Nanobody design against an auxin-induced protein

The target is an auxin-induced protein from Glycine subgen. Soja, possibly a single domain of it: MDEDAPPQKRLKAPEVAIKVQMQGIAVVRAVNLTTLDGYDQLVDELEKMFDIKGQLQNKNKWVVLYADDDGDTILVGDEPWPEFCQVVRRILICSSQAVHY

The starting nanobody, numbered sequentially along its chain: QVQLVESGGGVVQAGGSLRLSCAASGSDFITLVTAWYRQAPGNVRRLVAAILGSGTPINYEDSVRGRFTISRDNAENTVSLQMNSLKPEDTAIYYCNVIFLDLTTEQIGSSWGQGTQVTVSS

Predicted complex (target, then binder):
Amino acid sequence: MDEDAPPQKRLKAPEVAIKVQMQGIAVVRAVNLTTLDGYDQLVDELEKMFDIKGQLQNKNKWVVLYADDDGDTILVGDEPWPEFCQVVRRILICSSQAVHY
Amino acid sequence: QVQLVESGGGVVQAGGSLRLSCAASGSDFITLVTAWYRQAPGNVRRLVAAILGSGTPINYEDSVRGRFTISRDNAENTVSLQMNSLKPEDTAIYYCNVIFLDLTTEQIGSSWGQGTQVTVSS
């Protein structure tokens, strides 16, 4: 590919930033998975973008899900990273302890 | 807008069983997480069990592990909590909570049921 192609602003694959939504946060973020090497880096990036460093590792309080092409909602992390990258369309961060009294 | 209908509560002797059900209804949503919470008198509402929209359980409170089973019936869009070997300390109001993606607003929301009383007598 001619490197002069960037003026088109389209990338070779859908480098569509994957929409990332977090429960309780109205602002939707995006992540580019092509810059990441695996789930550890994904978690770090998600924590950075929502300013919740260290918190997503607490799986008793947080669930990270993704939506695939079929509209199914699946837990992030159970499949090989390359397979995940091919199917993910949206990342959803949910709190299993969203309500406290 | 997701509306929840809870059922299955009641009075039962220690050692008995109950099955709670939570049916979610509405238009233009995808269920992400459904959870059961309980609130005993004088206490805060606490998570009991949670399940993904796919039907994979993801959390159980330690005190109910091995006794309670959360499950999902995708055909009926219903989540159940099977409670076996009930103890007096399981006495509480049980609430269903659904976390959903609203397809119209593209926002994550949540809904609560009105609660169903479970009373376990000695």

All structures and outcomes here are computed predictions, not measurements.

1. The first trial makes F29S in CDR1, where Phe29 has no lasting contact with the target. Predicted binding is stronger, and this variant becomes the template. Ser29 makes no lasting contact either, but the nanobody shifts. Its Ser54 and Gln107 gain hydrogen bonds to the backbone of target Thr73 and Ala26, respectively. Its Leu32, Ile99 and Trp112 lose their respective contacts with target Leu65, Gln23 and Val99. The benefit seems indirect, perhaps because a smaller side chain lets CDR1 settle differently.

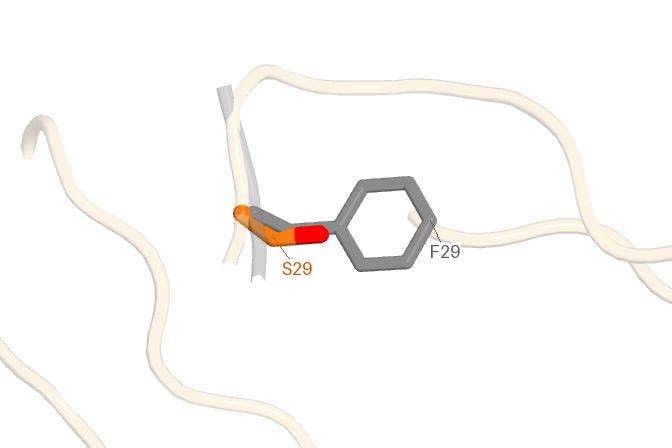
F29S, with no target residue near enough to draw; close-ups show the old side chain in gray, the new one in orange and target residues in blue. These views use one predicted model apiece and draw its polar contacts as dashes; the discussion ignores those that don't recur across predictions.

2. Next comes S54Y+I108V. In CDR2, Ser54 hydrogen-bonds to the backbone of target Thr73, while Ile108 in CDR3 lies against target Gln21, Met22, Gln23 and Leu92. The result is a large predicted loss, and no reliable binding arrangement emerges. Valine is one carbon shorter than isoleucine and may leave a gap, while tyrosine may be unable to reproduce serine's short hydrogen bond. Either could be responsible.

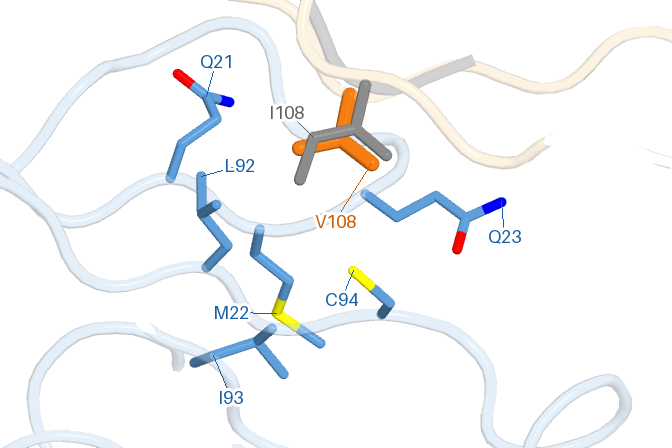
I108V beside target Gln21, Met22, Gln23 and Leu92.

3. E106R+I108V shortens Ile108 in the same way and also alters Glu106 in CDR3, which forms a salt bridge with target Lys19 and hydrogen-bonds through its backbone to target Gln21. Predicted binding is much weaker, and the nanobody cannot be placed with confidence. Arginine would put a positive charge beside the lysine, a likely source of repulsion, although Val108 may contribute too.

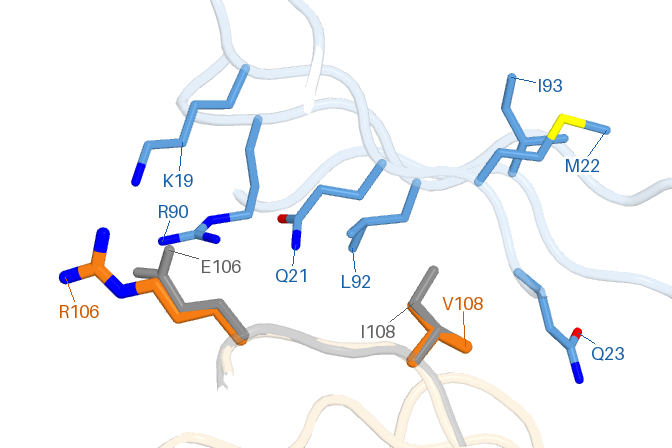
E106R+I108V overlaid on the template's pose, near target Lys19, Gln21, Arg90 and Leu92.

4. I30H+I108Y changes CDR1's Ile30, which only grazes target Gly71 and Thr73, and puts a ring in place of Ile108 at the target's Gln21 to Gln23 stretch. The pair is computed to be strongly unfavorable, with no dependable model of the complex. Ile108 has the more extensive contacts, so crowding by tyrosine is a reasonable suspect, but the histidine's effect is unknown.

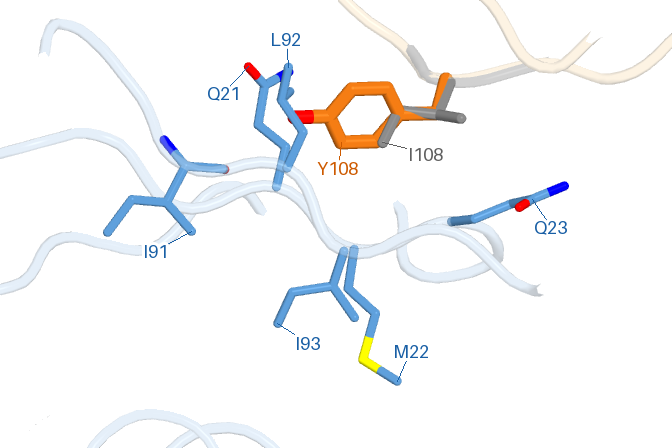
I108Y overlaid on the template's pose, beside target Gln21, Met22, Gln23 and Leu92.

5. With S54E+I108K, charges replace both the serine bonded to target Thr73 and the isoleucine resting on target Met22 and its neighbors. A large predicted loss follows, and the binding position becomes uncertain. Lysine's charge may be costly to bury where a nonpolar side chain sat. Glutamate, for its part, cannot donate a hydrogen bond as serine does and may be repelled by target Asp72.

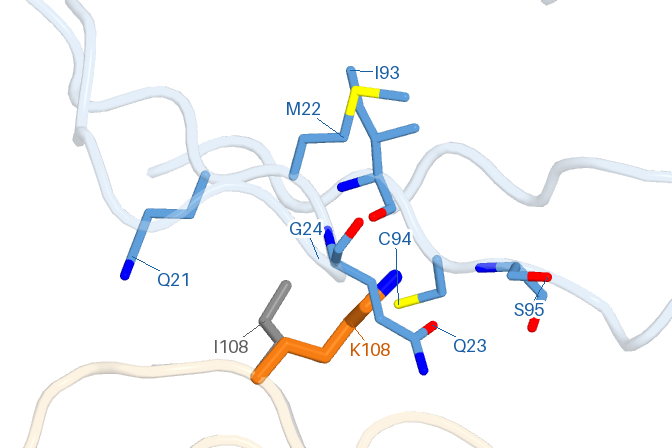
I108K overlaid on the template's pose, near target Gln21, Met22, Gln23 and Cys94.

6. L32G+L101V concerns two leucines. Leu32 in CDR1 contacts target Thr73, Leu92 and Cys94, and Leu101 in CDR3 leans on target Arg90. Predicted binding is far weaker, with no convincing complex. Both changes remove nonpolar surface that probably helps cover the target's strands, and glycine may also loosen CDR1.

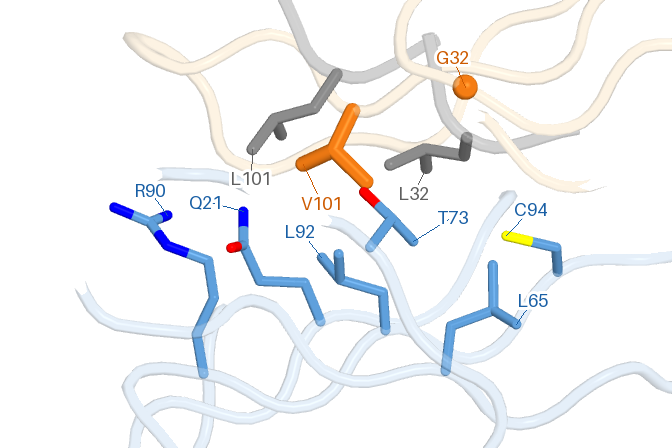
L32G+L101V overlaid on the template's pose, with target Leu65, Thr73, Arg90, Leu92 and Cys94.

7. S54R+I108P returns to Ser54, the partner of target Thr73, and to Ile108, alongside target Gln21 to Gln23. This combination is computed to be highly unfavorable, and the nanobody finds no well-defined position. Proline restricts the backbone and has little reach, so it could distort CDR3 while giving up isoleucine's packing. The trial alone says little about arginine at 54.

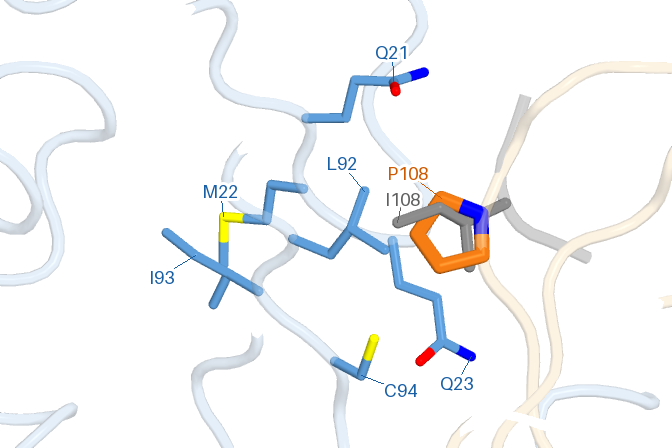
I108P beside target Gln21, Met22, Gln23 and Leu92.

8. In V33T+E106L, Val33 of CDR1 starts with just a glancing contact to target Leu65, and Glu106 with its salt bridge to target Lys19. The predicted loss is large, leaving no trustworthy interface to inspect. Threonine keeps valine's shape while adding polarity, whereas leucine removes the charge pairing altogether. Together with trial 3, this suggests that the acid at 106 matters, though neither trial isolates it.

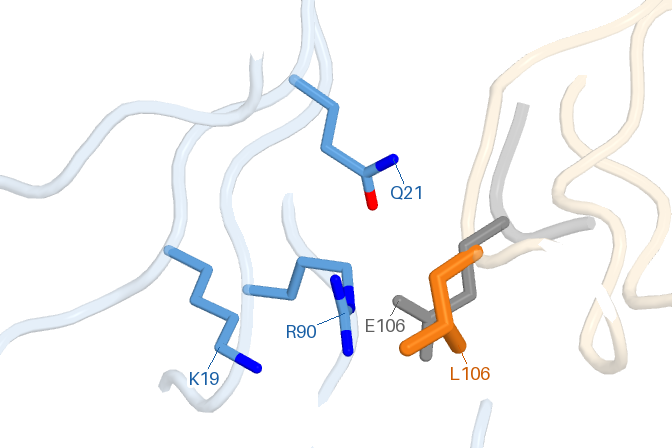
E106L near target Lys19, Gln21 and Arg90.

9. L32N+L101F revisits Leu32, against target Thr73, Leu92 and Cys94, and Leu101, against target Arg90. Predicted binding is much weaker, and no placement is reliable. Asparagine is close to leucine in size but brings a polar amide to a largely nonpolar patch, and phenylalanine may be too bulky at 101. As in trial 6, the two effects cannot be separated.

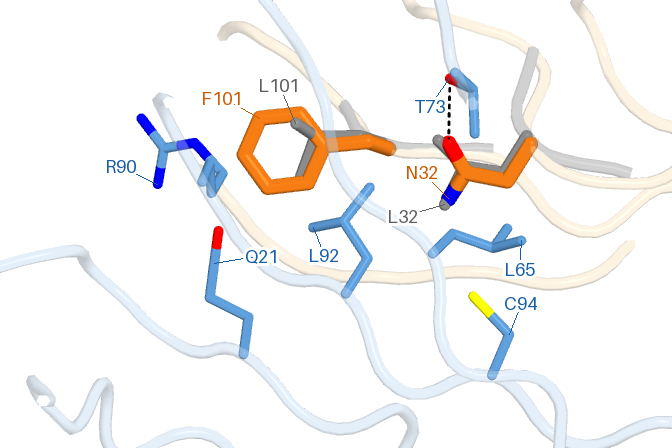
L32N+L101F with target Gln21, Leu65, Thr73, Arg90, Leu92 and Cys94.

10. L101I+I108K moves the branch point of the side chain touching target Arg90 and replaces the isoleucine touching target Gln21 to Gln23 and Leu92. It brings a large predicted loss, with the complex left unresolved. Lys108 is shared with trial 5, making a buried charge the simplest explanation, though isoleucine may also fit poorly at 101.

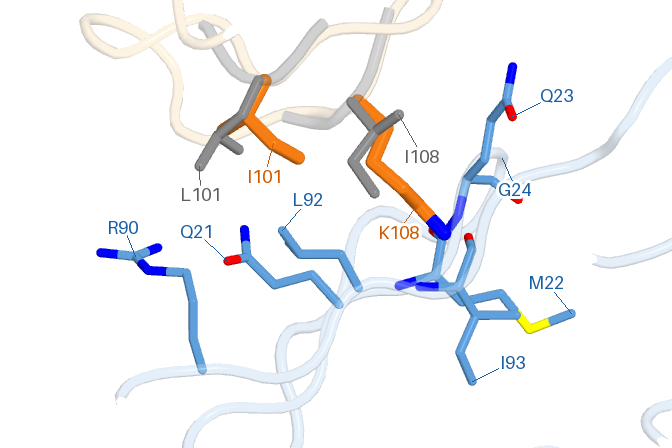
L101I+I108K overlaid on the template's pose, near target Gln21, Met22, Gln23, Arg90 and Leu92.

11. N97E+I99E adds acids to CDR3, where Asn97 has no persistent target contact and Ile99 rests against target Cys94. Predicted binding is essentially unchanged, so the template from trial 1 stays. Glu97 makes no persistent contact, and Glu99 only brushes target Gln23, Cys94 and Ser95. Elsewhere, the nanobody's Ala50 meets target Ala98, its Asn59 hydrogen-bonds to that alanine's backbone, and its Glu106 gains a salt bridge with target Arg90. These additions may offset the looser packing at 99.

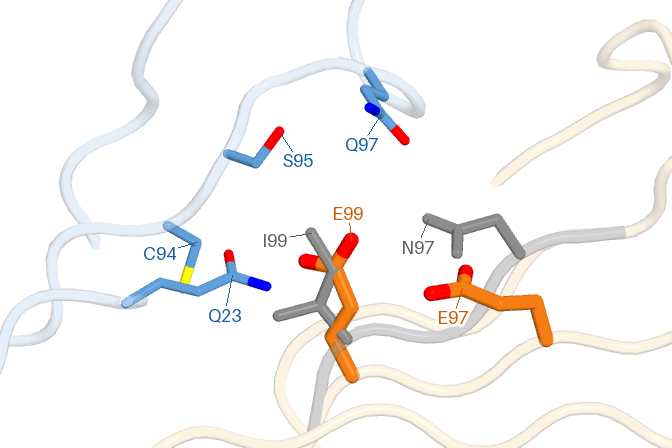
N97E+I99E near target Gln23, Cys94, Ser95 and Gln97.

12. Both changes in S54R+I58V lie in CDR2. Ser54 holds its hydrogen bond to target Thr73, while Ile58 has no regular partner on the target. Predicted binding is much stronger, and both changes enter the template. Arg54 trades the hydrogen bond for packing and a salt bridge with target Asp72, and Val58 contacts target Val99. The nanobody's Ala50 and Asn59 engage target Ala98 as in trial 11. The charge pair and a closer fit to the target's C-terminal tail could both help. Since arginine is accommodated here, proline is the likelier cause of the predicted loss in trial 7.

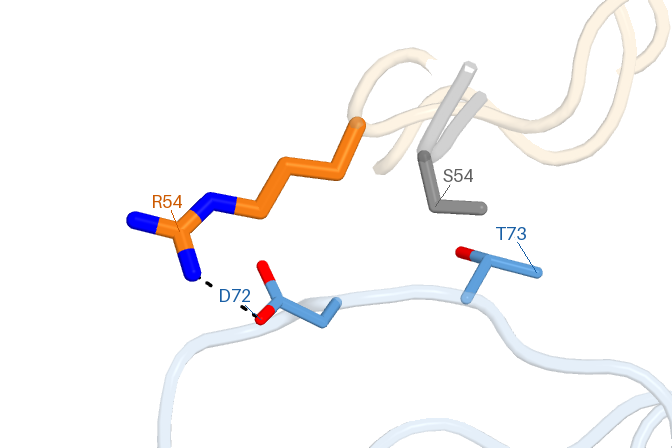
S54R beside target Asp72 and Thr73.

13. I99L+I108L exchanges two CDR3 isoleucines for their isomer. Ile99 touches target Cys94, and Ile108 touches target Gln21, Met22, Gln23 and Leu92. The exchange is computed to be strongly unfavorable. Leu99 keeps Cys94 and adds Gln23, but Leu108 no longer reaches Leu92, and the nanobody's Leu101 loses contact with target Gln21. Size and hydrophobicity are preserved, so the position of the branch probably matters at one or both sites.

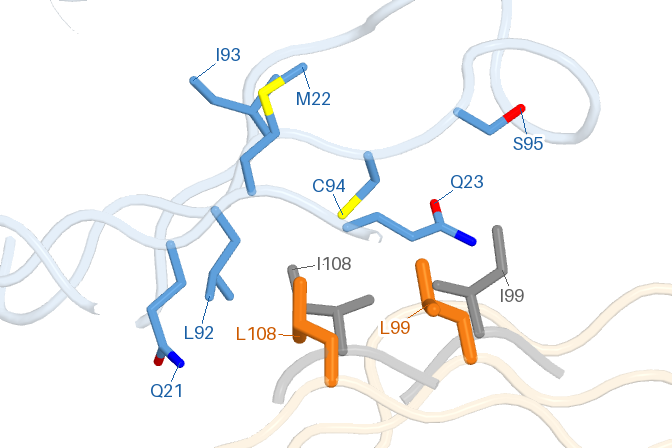
I99L+I108L near target Gln21, Met22, Gln23, Leu92 and Cys94.

14. I99L+L103G again replaces the isoleucine against target Cys94, this time with a change at CDR3's Leu103, which lightly touches target Arg90. The outcome is a large predicted loss. Leu99 still contacts Cys94, Gly103 has no stable contact, and the nanobody's Arg54 even gains a hydrogen bond to the backbone of target Asp70. The contacts do not explain so large an effect. Glycine may make the loop too flexible, or Leu99, shared with trial 13, may alter its shape.

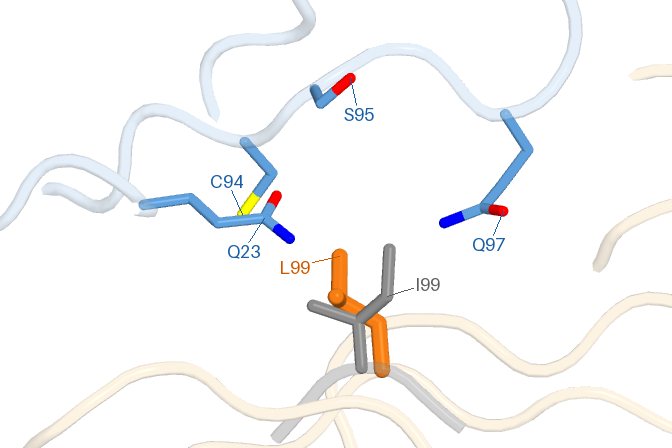
I99L near target Gln23, Cys94, Ser95 and Gln97.

15. L32I+R54S alters Leu32, now against target Thr73 and Leu92, and restores serine in place of the arginine paired with target Asp72. This gives a predicted gain and becomes the template, with Ser29 and Val58 retained. Ile32 touches target Leu65, Thr73, Leu92 and Cys94, and its backbone hydrogen-bonds to Thr73. Ser54 bonds to the Thr73 backbone, including through its own main chain. The nanobody's Val58 gains a backbone-to-backbone hydrogen bond with target His100, and its Asn59 lies against that histidine. Its Ile108 picks up target Cys94 as its Ile99 lets go, and its Leu47 leaves target Tyr101. Broader packing and added backbone bonds probably outweigh the lost salt bridge, though neither change can be credited alone.

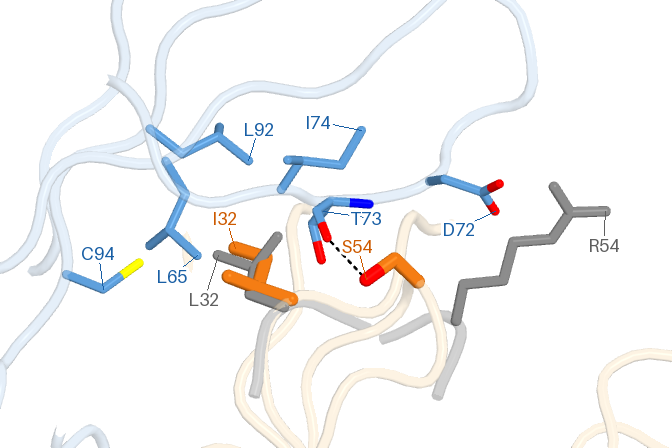
L32I+R54S with target Leu65, Asp72, Thr73, Leu92 and Cys94.

16. L101E puts an acid where Leu101 lies against target Gln21 and Arg90. Predicted binding is far weaker, so the change is dropped. Glu101 does form a salt bridge with Arg90, and it both touches and hydrogen-bonds to Gln21. However, the nanobody's Glu106 loses its own bridge to Arg90, and the backbones of its Thr31 and Ser54 lose hydrogen bonds to target Thr73. The new acid may simply compete for an arginine that is already paired, while disturbing the fit farther away.

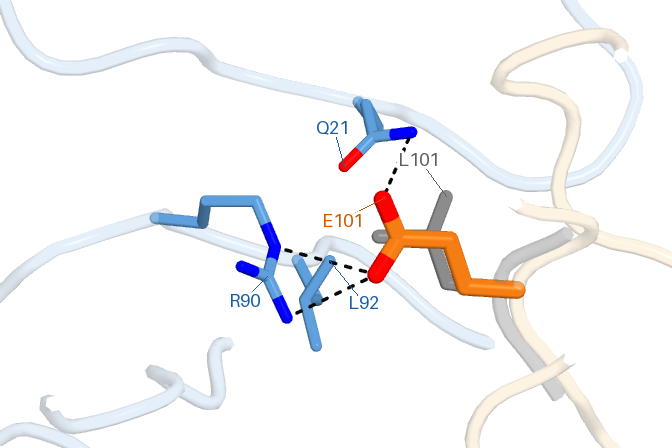
L101E beside target Gln21, Arg90 and Leu92.

The best design is the template from trial 15, which carries F29S+L32I+I58V relative to the start. It has a confidently modelled interface and much stronger predicted binding than the starting nanobody.

Final sequence: QVQLVESGGGVVQAGGSLRLSCAASGSDSITIVTAWYRQAPGNVRRLVAAILGSGTPVNYEDSVRGRFTISRDNAENTVSLQMNSLKPEDTAIYYCNVIFLDLTTEQIGSSWGQGTQVTVSS

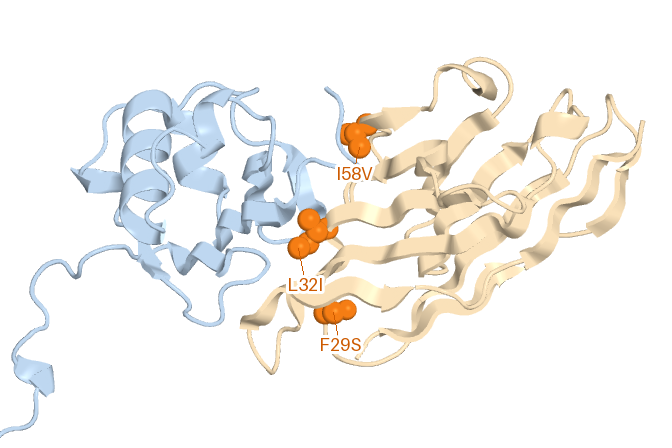
The whole final complex, with the target in pale blue, the nanobody in pale orange and the side chains that differ from the start as orange spheres.

The predictions favor a binder that covers the target's strands with branched nonpolar side chains and hydrogen-bonds to exposed backbone. Isoleucine at binder position 32 suits the patch formed by target Leu65, Thr73, Leu92 and Cys94, with the binder's Leu52 covering Leu65, Ile74 and Leu75 nearby. Target Thr73 anchors hydrogen bonds from the binder's Thr31, Ile32, Gly53 and Ser54. Arginine at 54 is also accommodated, but its salt bridge is dispensable. The target's tail, from Ala98 to His100, is met by the binder's Ala50, Val58 and Asn59, and away from the interface serine is favored over phenylalanine at 29.

In CDR3, the predictions favor isoleucine at 108 against target Gln21 to Gln23, leucine at 101 against target Gln21 and Arg90, and glutamate at 106 paired with target Lys19 and Arg90. Every variant that replaces one of these shows a large predicted loss, although only L101E is tested alone. The predictions also argue against glycine or asparagine at 32 and leucine at 99, again from paired changes, and against adding a salt bridge at the expense of existing packing and backbone hydrogen bonds.